# Reshaping a two-helix minibinder against a tRNA methyltransferase

A histidine in a surface loop marked one end of the binding site on tRNA (cytidine(56)-2'-O)-methyltransferase from Staphylothermus marinus. From there the site ran across a tyrosine-bearing loop to a helix. Every structure and outcome described here was computed, and none came from a binding measurement.

Target sequence: MKIYVLRYGHRPGRDKRITTHVGLVARAFGAHGFILGDVIDEKVIGSIKKVMERWGGNLYIDAGVDSRKYVLEWKRRGGIVVHLTMYGLHIDDVIDEIRGLNKDILIVVGAEKVPPFFYEVADYNVAIGHQPHSEVAALAVFLDRFYMGKELHLSFPNAKLIIVPSPRGKKVKKIAEEEEGESTKD

Starting minibinder, 67 residues: DEAFEREVERQTDRYVRQLERYQQRRRRLEANPGASQAEYERVEAQYRRVYRRFMAYLREVRRRRAQ

Structure prediction before any mutation:
């Protein structure tokens, strides 16, 4: 069972930071793919790939994909589509059902306004509570509820750096084959 | 064709605004210590009714496109 994230409505002149964080959350919270719909933004993709080069992981990344065709093909292959929108049904009402389907999931994460198509095609329109917040938070909460917290214990293959828990700031350990010793930062 | 798609977008915006109005009412009830459970349930039922109408509209749109 695989979970992919489709970012729709990215505007290169406006949304680089938030779209990068959508990709970083997808990686960190156990998604298998991140798809940037309808545009190519090399800075966003490069930022996510740099994180993977240093911190590990094998998240599939693509950009410039026709979002509508991608969604329809996902459904044709027997996957389901989850649209994260504050105008959906509460996550607590649907999360157990979604998990129980045991199907590949495409999570659509849109910018401020999405075409009616995404409401229409989604098998589930899901709200993470009813307070306004960012799509980054919505994705993180959905993934954590879906995986029931197990994703927070993932090890990332080929990591060169890891965080060593510390009560007094950030400690970073280097694991790269050419690096020895521990790097500590406060 | 273009007129149809513009109408679909307009109706979608109308449904989304209705859903937003009920969310605002829910938030106000959450901030009101005197709000009753019956008031919460009434607002939830209204939200779900609008949501169901919205989904029914979109199913009709899909049917129309398939013709």
């Amino acid at each position: 069972m695989k979970i992919y994230v489709l970012r729709y409505g990215h505007r290169p002149g406006r949304d680089k930071r938030i779209t990068t964080h959508v990709g970083l959350v997808a990686r960190a919270f156990g998604a298998h793919g991140f798809i940037l719909g309808d545009v190519i933004d090399e800075k966003v993709i490069g930022s996510i790939k740099k994180v993977m080069e240093r911190w590990g992981g094998n998240l599939y990344i693509d950009a410039g994909v026709d979002s509508r065709k991608y969604v329809l093909e996902w459904k044709r292959r027997g996957g389901i589509v989850v649209h994260l929108t504050m105008y959906g049904l509460h996550i607590d009402d649907v999360i157990d059902e979604i998990r129980g389907l045991n199907k590949d999931i495409l999570i659509v994460v849109g910018a401020e306004k999405v075409p009616p198509f995404f409401y229409e095609v989604a098998d589930y329109n899901v709200a993470i509570g009813h307070q306004p917040h960012s799509e980054v938070a919505a994705l993180a909460v959905f993934l954590d509820r879906f995986y029931m917290g197990k994703e927070l214990h993932l090890s990332f293959p080929n990591a060169k750096l890891i965080i060593v828990p510390s009560p007094r700031g950030k400690k970073v350990k280097k694991i790269a084959e050419e690096e020895e010793g521990e790097s500590t930062k406060d | 064709d273009e007129a149809f798609e513009r109408e679909v977008e307009r109706q979608t915006d109308r449904y989304v605004r209705q859903l937003e109005r009920y969310q605002q009412r829910r938030r106000r009830l959450e901030a009101n210590p005197g709000a009753s459970q019956a008031e919460y349930e009434r607002v939830e039922a209204q939200y779900r009714r609008v949501y169901r109408r919205f989904m029914a509209y979109l199913r009709e749109v899909r049917r129309r496109r398939a013709q």

On the binder's first helix, Gln23, Arg26 and Arg27 gathered around that histidine, target His130. Binder Val16, Leu19 and Glu20 covered target Tyr87, while earlier turns met target Lys113 and Pro116. On the second helix, Tyr47 and Tyr51 faced the target's Tyr87 loop, and Phe54, Leu58 and Arg65 lay along target Tyr119 and Glu120. Each round made replacements in the template, meaning the best design so far.

Round 1. Arg26 to Phe and Tyr47 to Ile made predicted binding far weaker. Arg26 had hydrogen-bonded to target His130, and Tyr47 to the backbone of target Tyr87 and Gly88. Neither new side chain could form such bonds, and the binder could no longer be placed reliably.

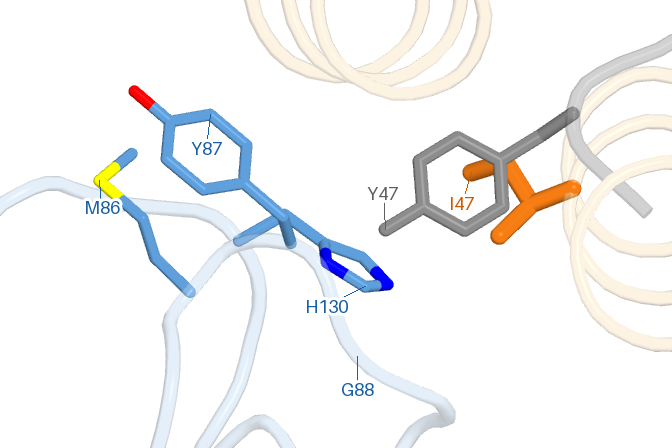
Binder Tyr47 to Ile beside target Met86, Tyr87, Gly88 and His130, with the old side chain gray, the new one orange and target residues blue. These views use one predicted model apiece and draw its polar contacts as dashes; some don't hold up in repeat predictions, and the text doesn't count them.

Round 2. With Asp13 to Gln and Arg62 to His, computed binding went down. Asp13 had formed a salt bridge with target Lys113, whereas Arg62 only grazed target Glu120. Losing the charge pair was a plausible cause, but the new complex was too uncertain to confirm it.

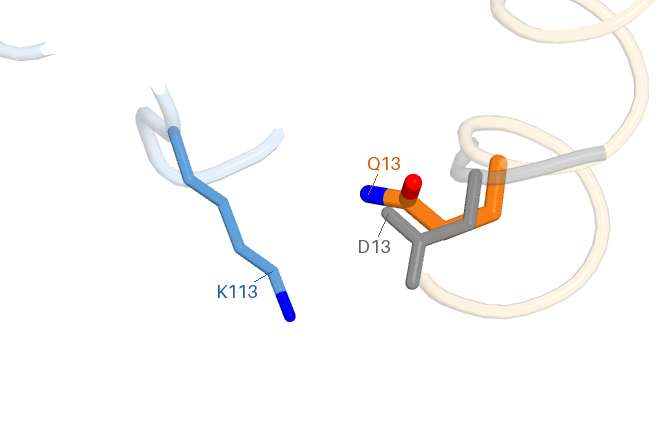
Binder Asp13 to Gln near target Lys113.

Round 3. Arg26 to Trp, on its own, left predicted binding much weaker. Arginine had both rested against target His130 and hydrogen-bonded to it, and the variant had no dependable placement. In this template, a rigid ring apparently could not stand in for the flexible, charged chain.

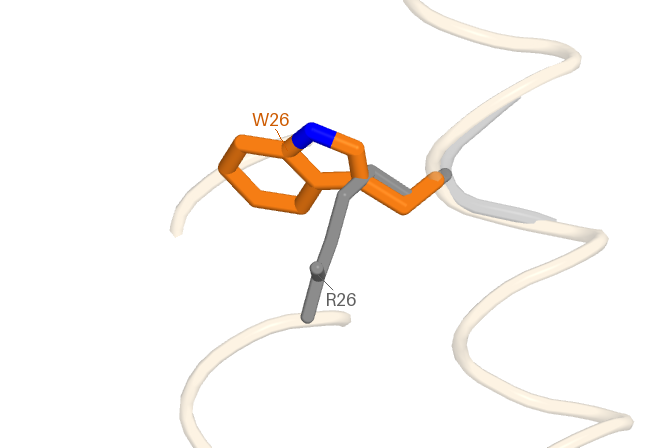
Binder Arg26 to Trp, with the old and new binders superimposed.

Round 4. Thr12 to Val, Arg26 to Tyr and Glu30 to Asp sent computed binding sharply down. The original residues had touched target Pro116, His130 and, faintly, Gln131, respectively. No trustworthy arrangement emerged. Another aromatic ring at position 26 was a suspect, though the three effects could not be separated.

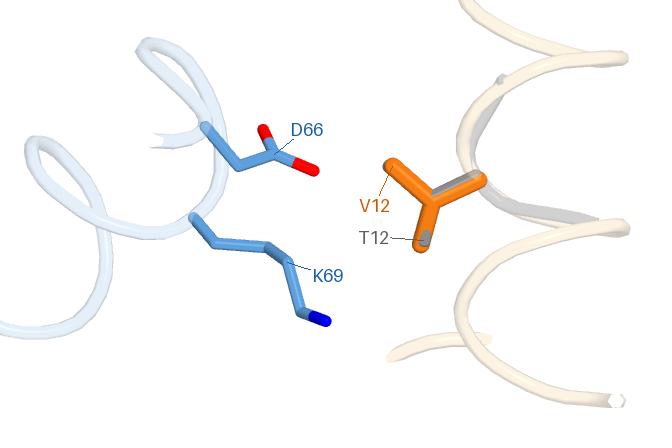
Binder Thr12 to Val in superimposed binders, with target Asp66 and Lys69.

Round 5. Tyr47 to Ile was tried alone, and predicted binding was far weaker. The binder's position became uncertain, as in round 1, even with Arg26 intact. Short, branched isoleucine lacked both the reach and the hydroxyl that had linked tyrosine to the target backbone, which probably explained the loss.

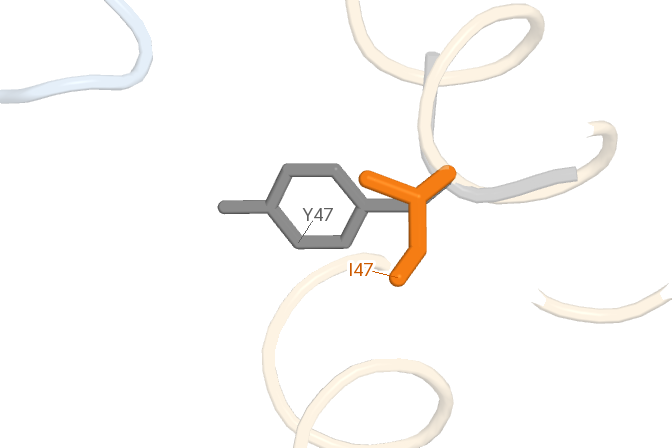
Binder Tyr47 to Ile, with the two binders overlaid.

Round 6. Computed binding fell steeply with Tyr47 to Met. Again the complex was poorly defined. Methionine offered more length and flexibility than isoleucine but still no hydroxyl for the backbone of target Tyr87 and Gly88, suggesting that a greasy chain was not enough.

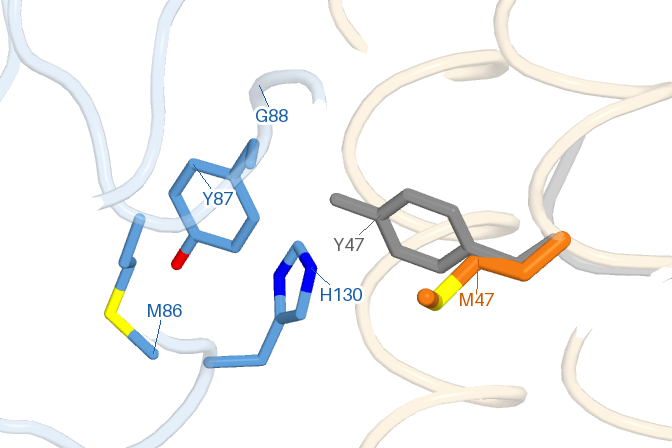
Binder Tyr47 to Met beside target Met86, Tyr87, Gly88 and His130.

Round 7. Arg26 to Trp, Arg27 to Gln and Arg48 to Lys together made predicted binding stronger. Trp26 lay against target His130, and Gln27 preserved the hydrogen bond to that residue's backbone and the contact with target Gln131. Where Arg48 had only brushed target Leu89 and Asp93, Lys48 formed a salt bridge with Asp93, although binder Glu44 now brought a like charge close by. Since Trp26 alone had hurt, one or both companions presumably compensated. All three entered the template.

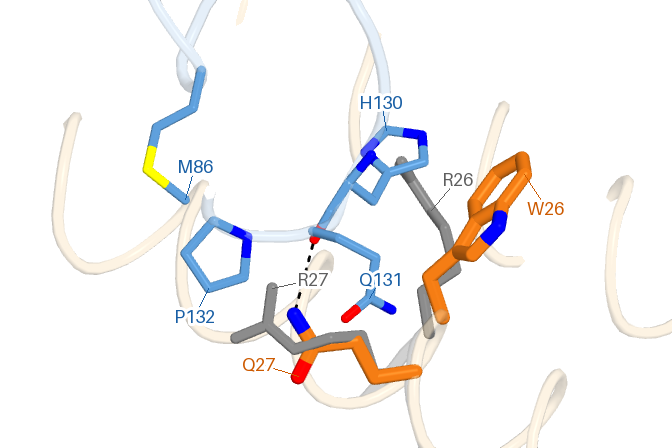
Binder Arg27 to Gln and Arg26 to Trp, with target Met86, His130, Gln131 and Pro132.

Round 8. After Tyr47 to Thr and Phe54 to Ala, computed binding went a long way down. In the template, Tyr47 had bonded to the backbone of target Met86 and Gly88, and Phe54 had leaned on target Tyr119. Removing both rings probably stripped away too much contact, and no reliable binding mode remained.

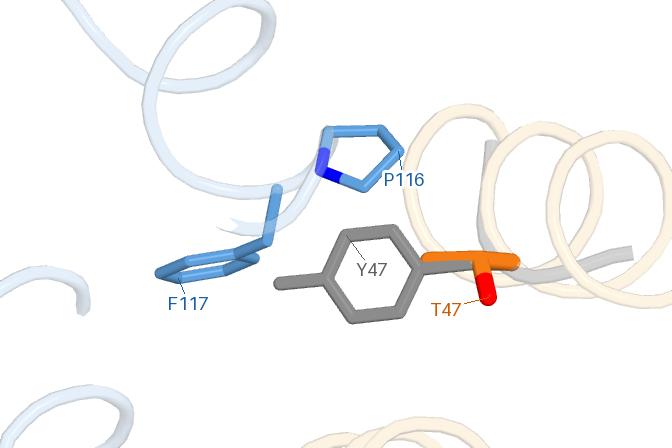
Binder Tyr47 to Thr in superimposed binders, with target Pro116 and Phe117.

Round 9. Thr12 to Trp gave much weaker predicted binding. The small threonine had sat against target Pro116, and there may have been no room for an indole ring. The variant's placement was too doubtful to show a specific clash.

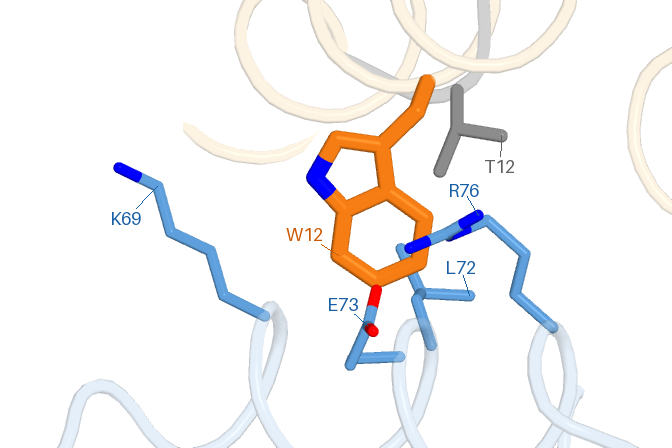
Binder Thr12 to Trp in overlaid binders, with target Lys69, Leu72, Glu73 and Arg76.

Round 10. Gln23 to Lys and Phe54 to Trp nudged computed binding slightly up. Lys23 kept the hydrogen bond to the backbone of target Met86 and the contact with Tyr87, while trading packing against His130 for packing against Met86. Trp54 presented a broader ring to target Tyr119, and binder Tyr47 lost touch with target His130. Both replacements were carried forward.

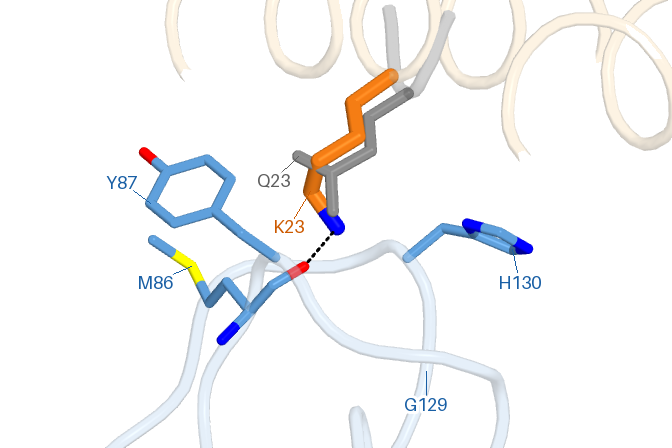
Binder Gln23 to Lys among target Met86, Tyr87, Gly129 and His130.

Round 11. The reversal Trp54 to Phe made predicted binding weaker. Either ring met target Tyr119, but with phenylalanine, binder Arg62 lost a hydrogen bond to the backbone of target Glu120, even as Lys23 gained contact with target His130. This isolated a benefit of Trp54, plausibly its larger packing surface, and tryptophan stayed.

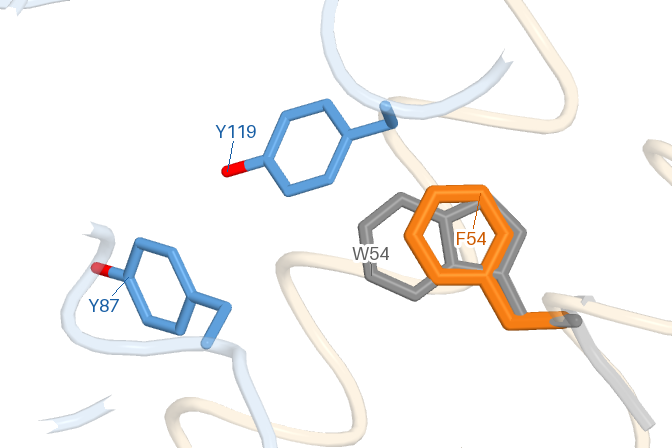
Binder Trp54 to Phe beside target Tyr87 and Tyr119.

Round 12. With Trp26 to Leu, computed binding went up. Leucine still rested on target His130, which now also gained a hydrogen bond with binder Lys23 and contact with binder Glu30, though Lys23 left target Tyr87. The smaller nonpolar side chain may have let its neighbors close around the histidine. Leu26 joined the template.

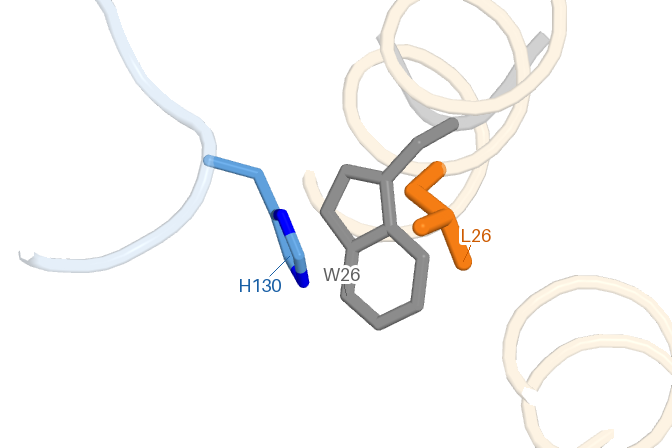
Binder Trp26 to Leu next to target His130.

Round 13. Predicted binding was weaker after Lys23 to Ile and Tyr47 to His. Ile23 touched target Met86 and Tyr87 but could not keep lysine's hydrogen bonds to the Met86 backbone and His130. His47 scarcely reached target Gly88 and lost tyrosine's backbone bonds. Both replacements removed polar anchors, so either could have been responsible.

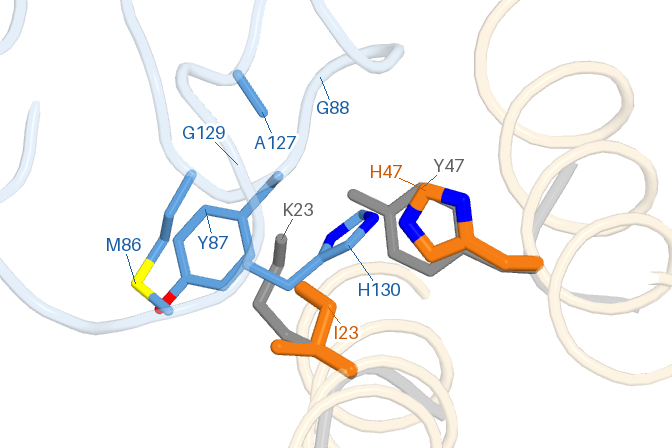
Binder Lys23 to Ile and Tyr47 to His, with target Met86, Tyr87, Gly88 and His130.

Round 14. Glu20 to Leu and Leu26 to Trp brought computed binding down. Leu20 stayed against target Tyr87 without glutamate's hydrogen bond. Trp26 still met target His130, but binder Glu30 no longer did. New hydrogen bonds elsewhere did not make up the difference, and round 12 suggested that tryptophan bore at least part of the cost.

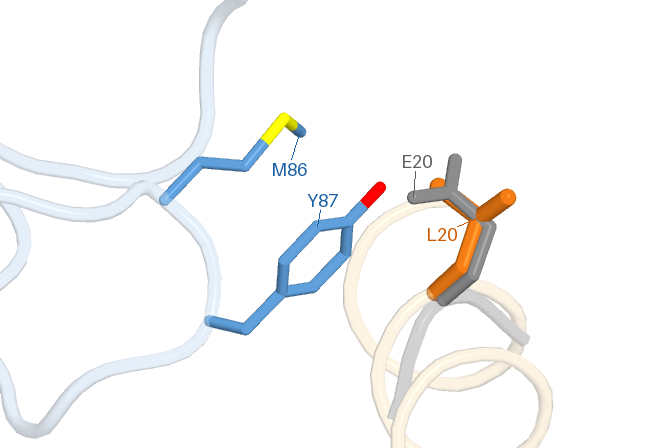
Binder Glu20 to Leu near target Met86 and Tyr87.

Round 15. Val16 to Gln, Leu26 to Trp and Arg52 to Tyr left predicted binding far weaker. Val16 had touched target Tyr87 and Leu26 target His130, while Arg52 had no consistent partner. With no credible arrangement for the variant, contacts could not explain the size of the drop.

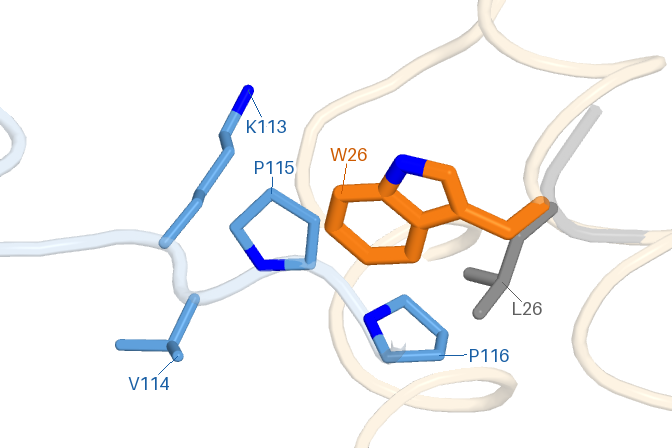
Binder Leu26 to Trp in superimposed binders, with target Lys113, Val114, Pro115 and Pro116.

Round 16. Glu44 to Lys lowered computed binding. It turned a like-charge encounter with target Asp93 into a salt bridge, but binder Lys23 lost its hold on target Met86 and His130. The local gain seemed to be outweighed by that disruption, and the template kept Glu44.

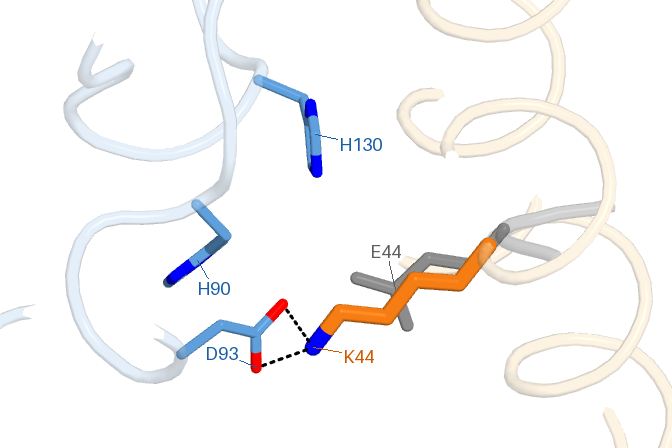
Binder Glu44 to Lys with target His90, Asp93 and His130.

Round 17. Val16 to Gln alone left predicted binding essentially unchanged. Glutamine maintained contact with target Tyr87 and added a hydrogen bond to target Tyr119, but binder Glu20 let go of Tyr87 and Arg62 lost its bond to target Glu120. Gains and losses appeared to cancel, so this replacement by itself did not account for round 15. Val16 remained.

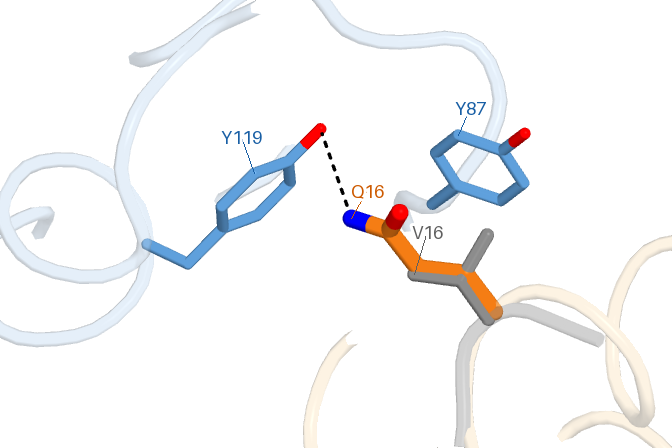
Binder Val16 to Gln beside target Tyr87 and Tyr119.

Round 18. Leu26 to Gln drove computed binding far down. Glutamine kept contact with target His130 and added a hydrogen bond to it. However, binder Lys23 exchanged its bonds to the target's Met86 backbone and His130 side chain for one to the His130 backbone, and binder Glu30 lost the histidine. The new polar group may have competed with a better arrangement.

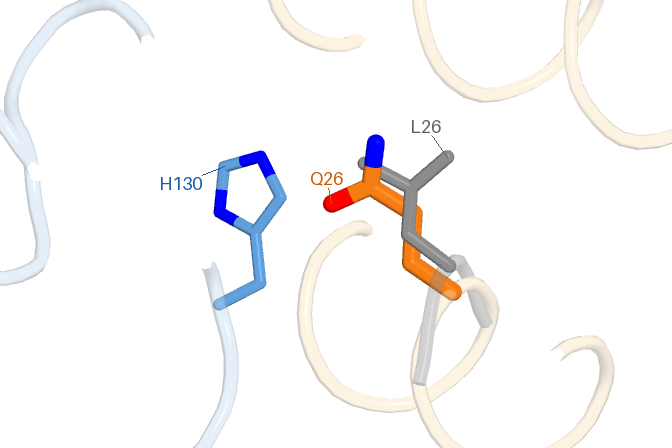
Binder Leu26 to Gln next to target His130.

The best design was the template from round 12, carrying Gln23 to Lys, Arg26 to Leu, Arg27 to Gln, Arg48 to Lys and Phe54 to Trp. Its predicted binding was far stronger than the starting design's, with moderate confidence in the modelled interface.

Final sequence: DEAFEREVERQTDRYVRQLERYKQRLQRLEANPGASQAEYERVEAQYKRVYRRWMAYLREVRRRRAQ

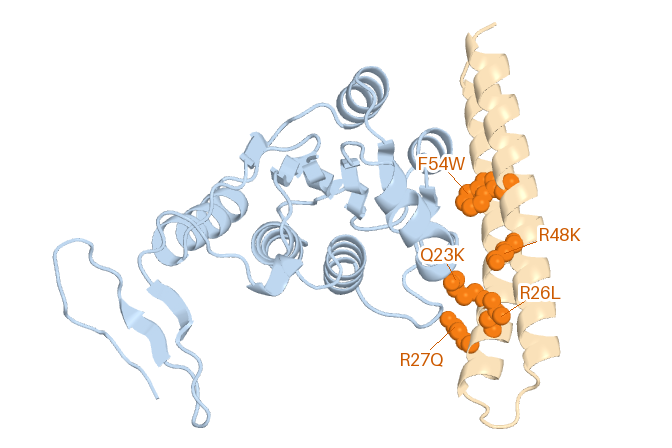
The whole final complex, with the target pale blue, the binder pale orange and side chains that differ from the start as orange spheres.

The predictions favored a binder anchored to the target's Met86 to Gly88 backbone and fitted closely around His130. That meant tyrosine at binder position 47, where every variant fared worse, and compact, nonpolar leucine at 26, which beat both tryptophan and glutamine. A hydrogen-bond donor at 23 linked the two target loops, and tryptophan at 54 suited target Tyr119 better than phenylalanine. Gln27 and Lys48, the latter paired with target Asp93, were supported only as part of a combination.

The predictions disfavored a bulky ring at binder position 12, against target Pro116. Less directly, they argued against removing the acids at 13 and 20, which faced target Lys113 and Tyr87. They also gave no reward for a new hydrogen bond or salt bridge at positions 16, 26 or 44 when established bonds elsewhere were lost with it.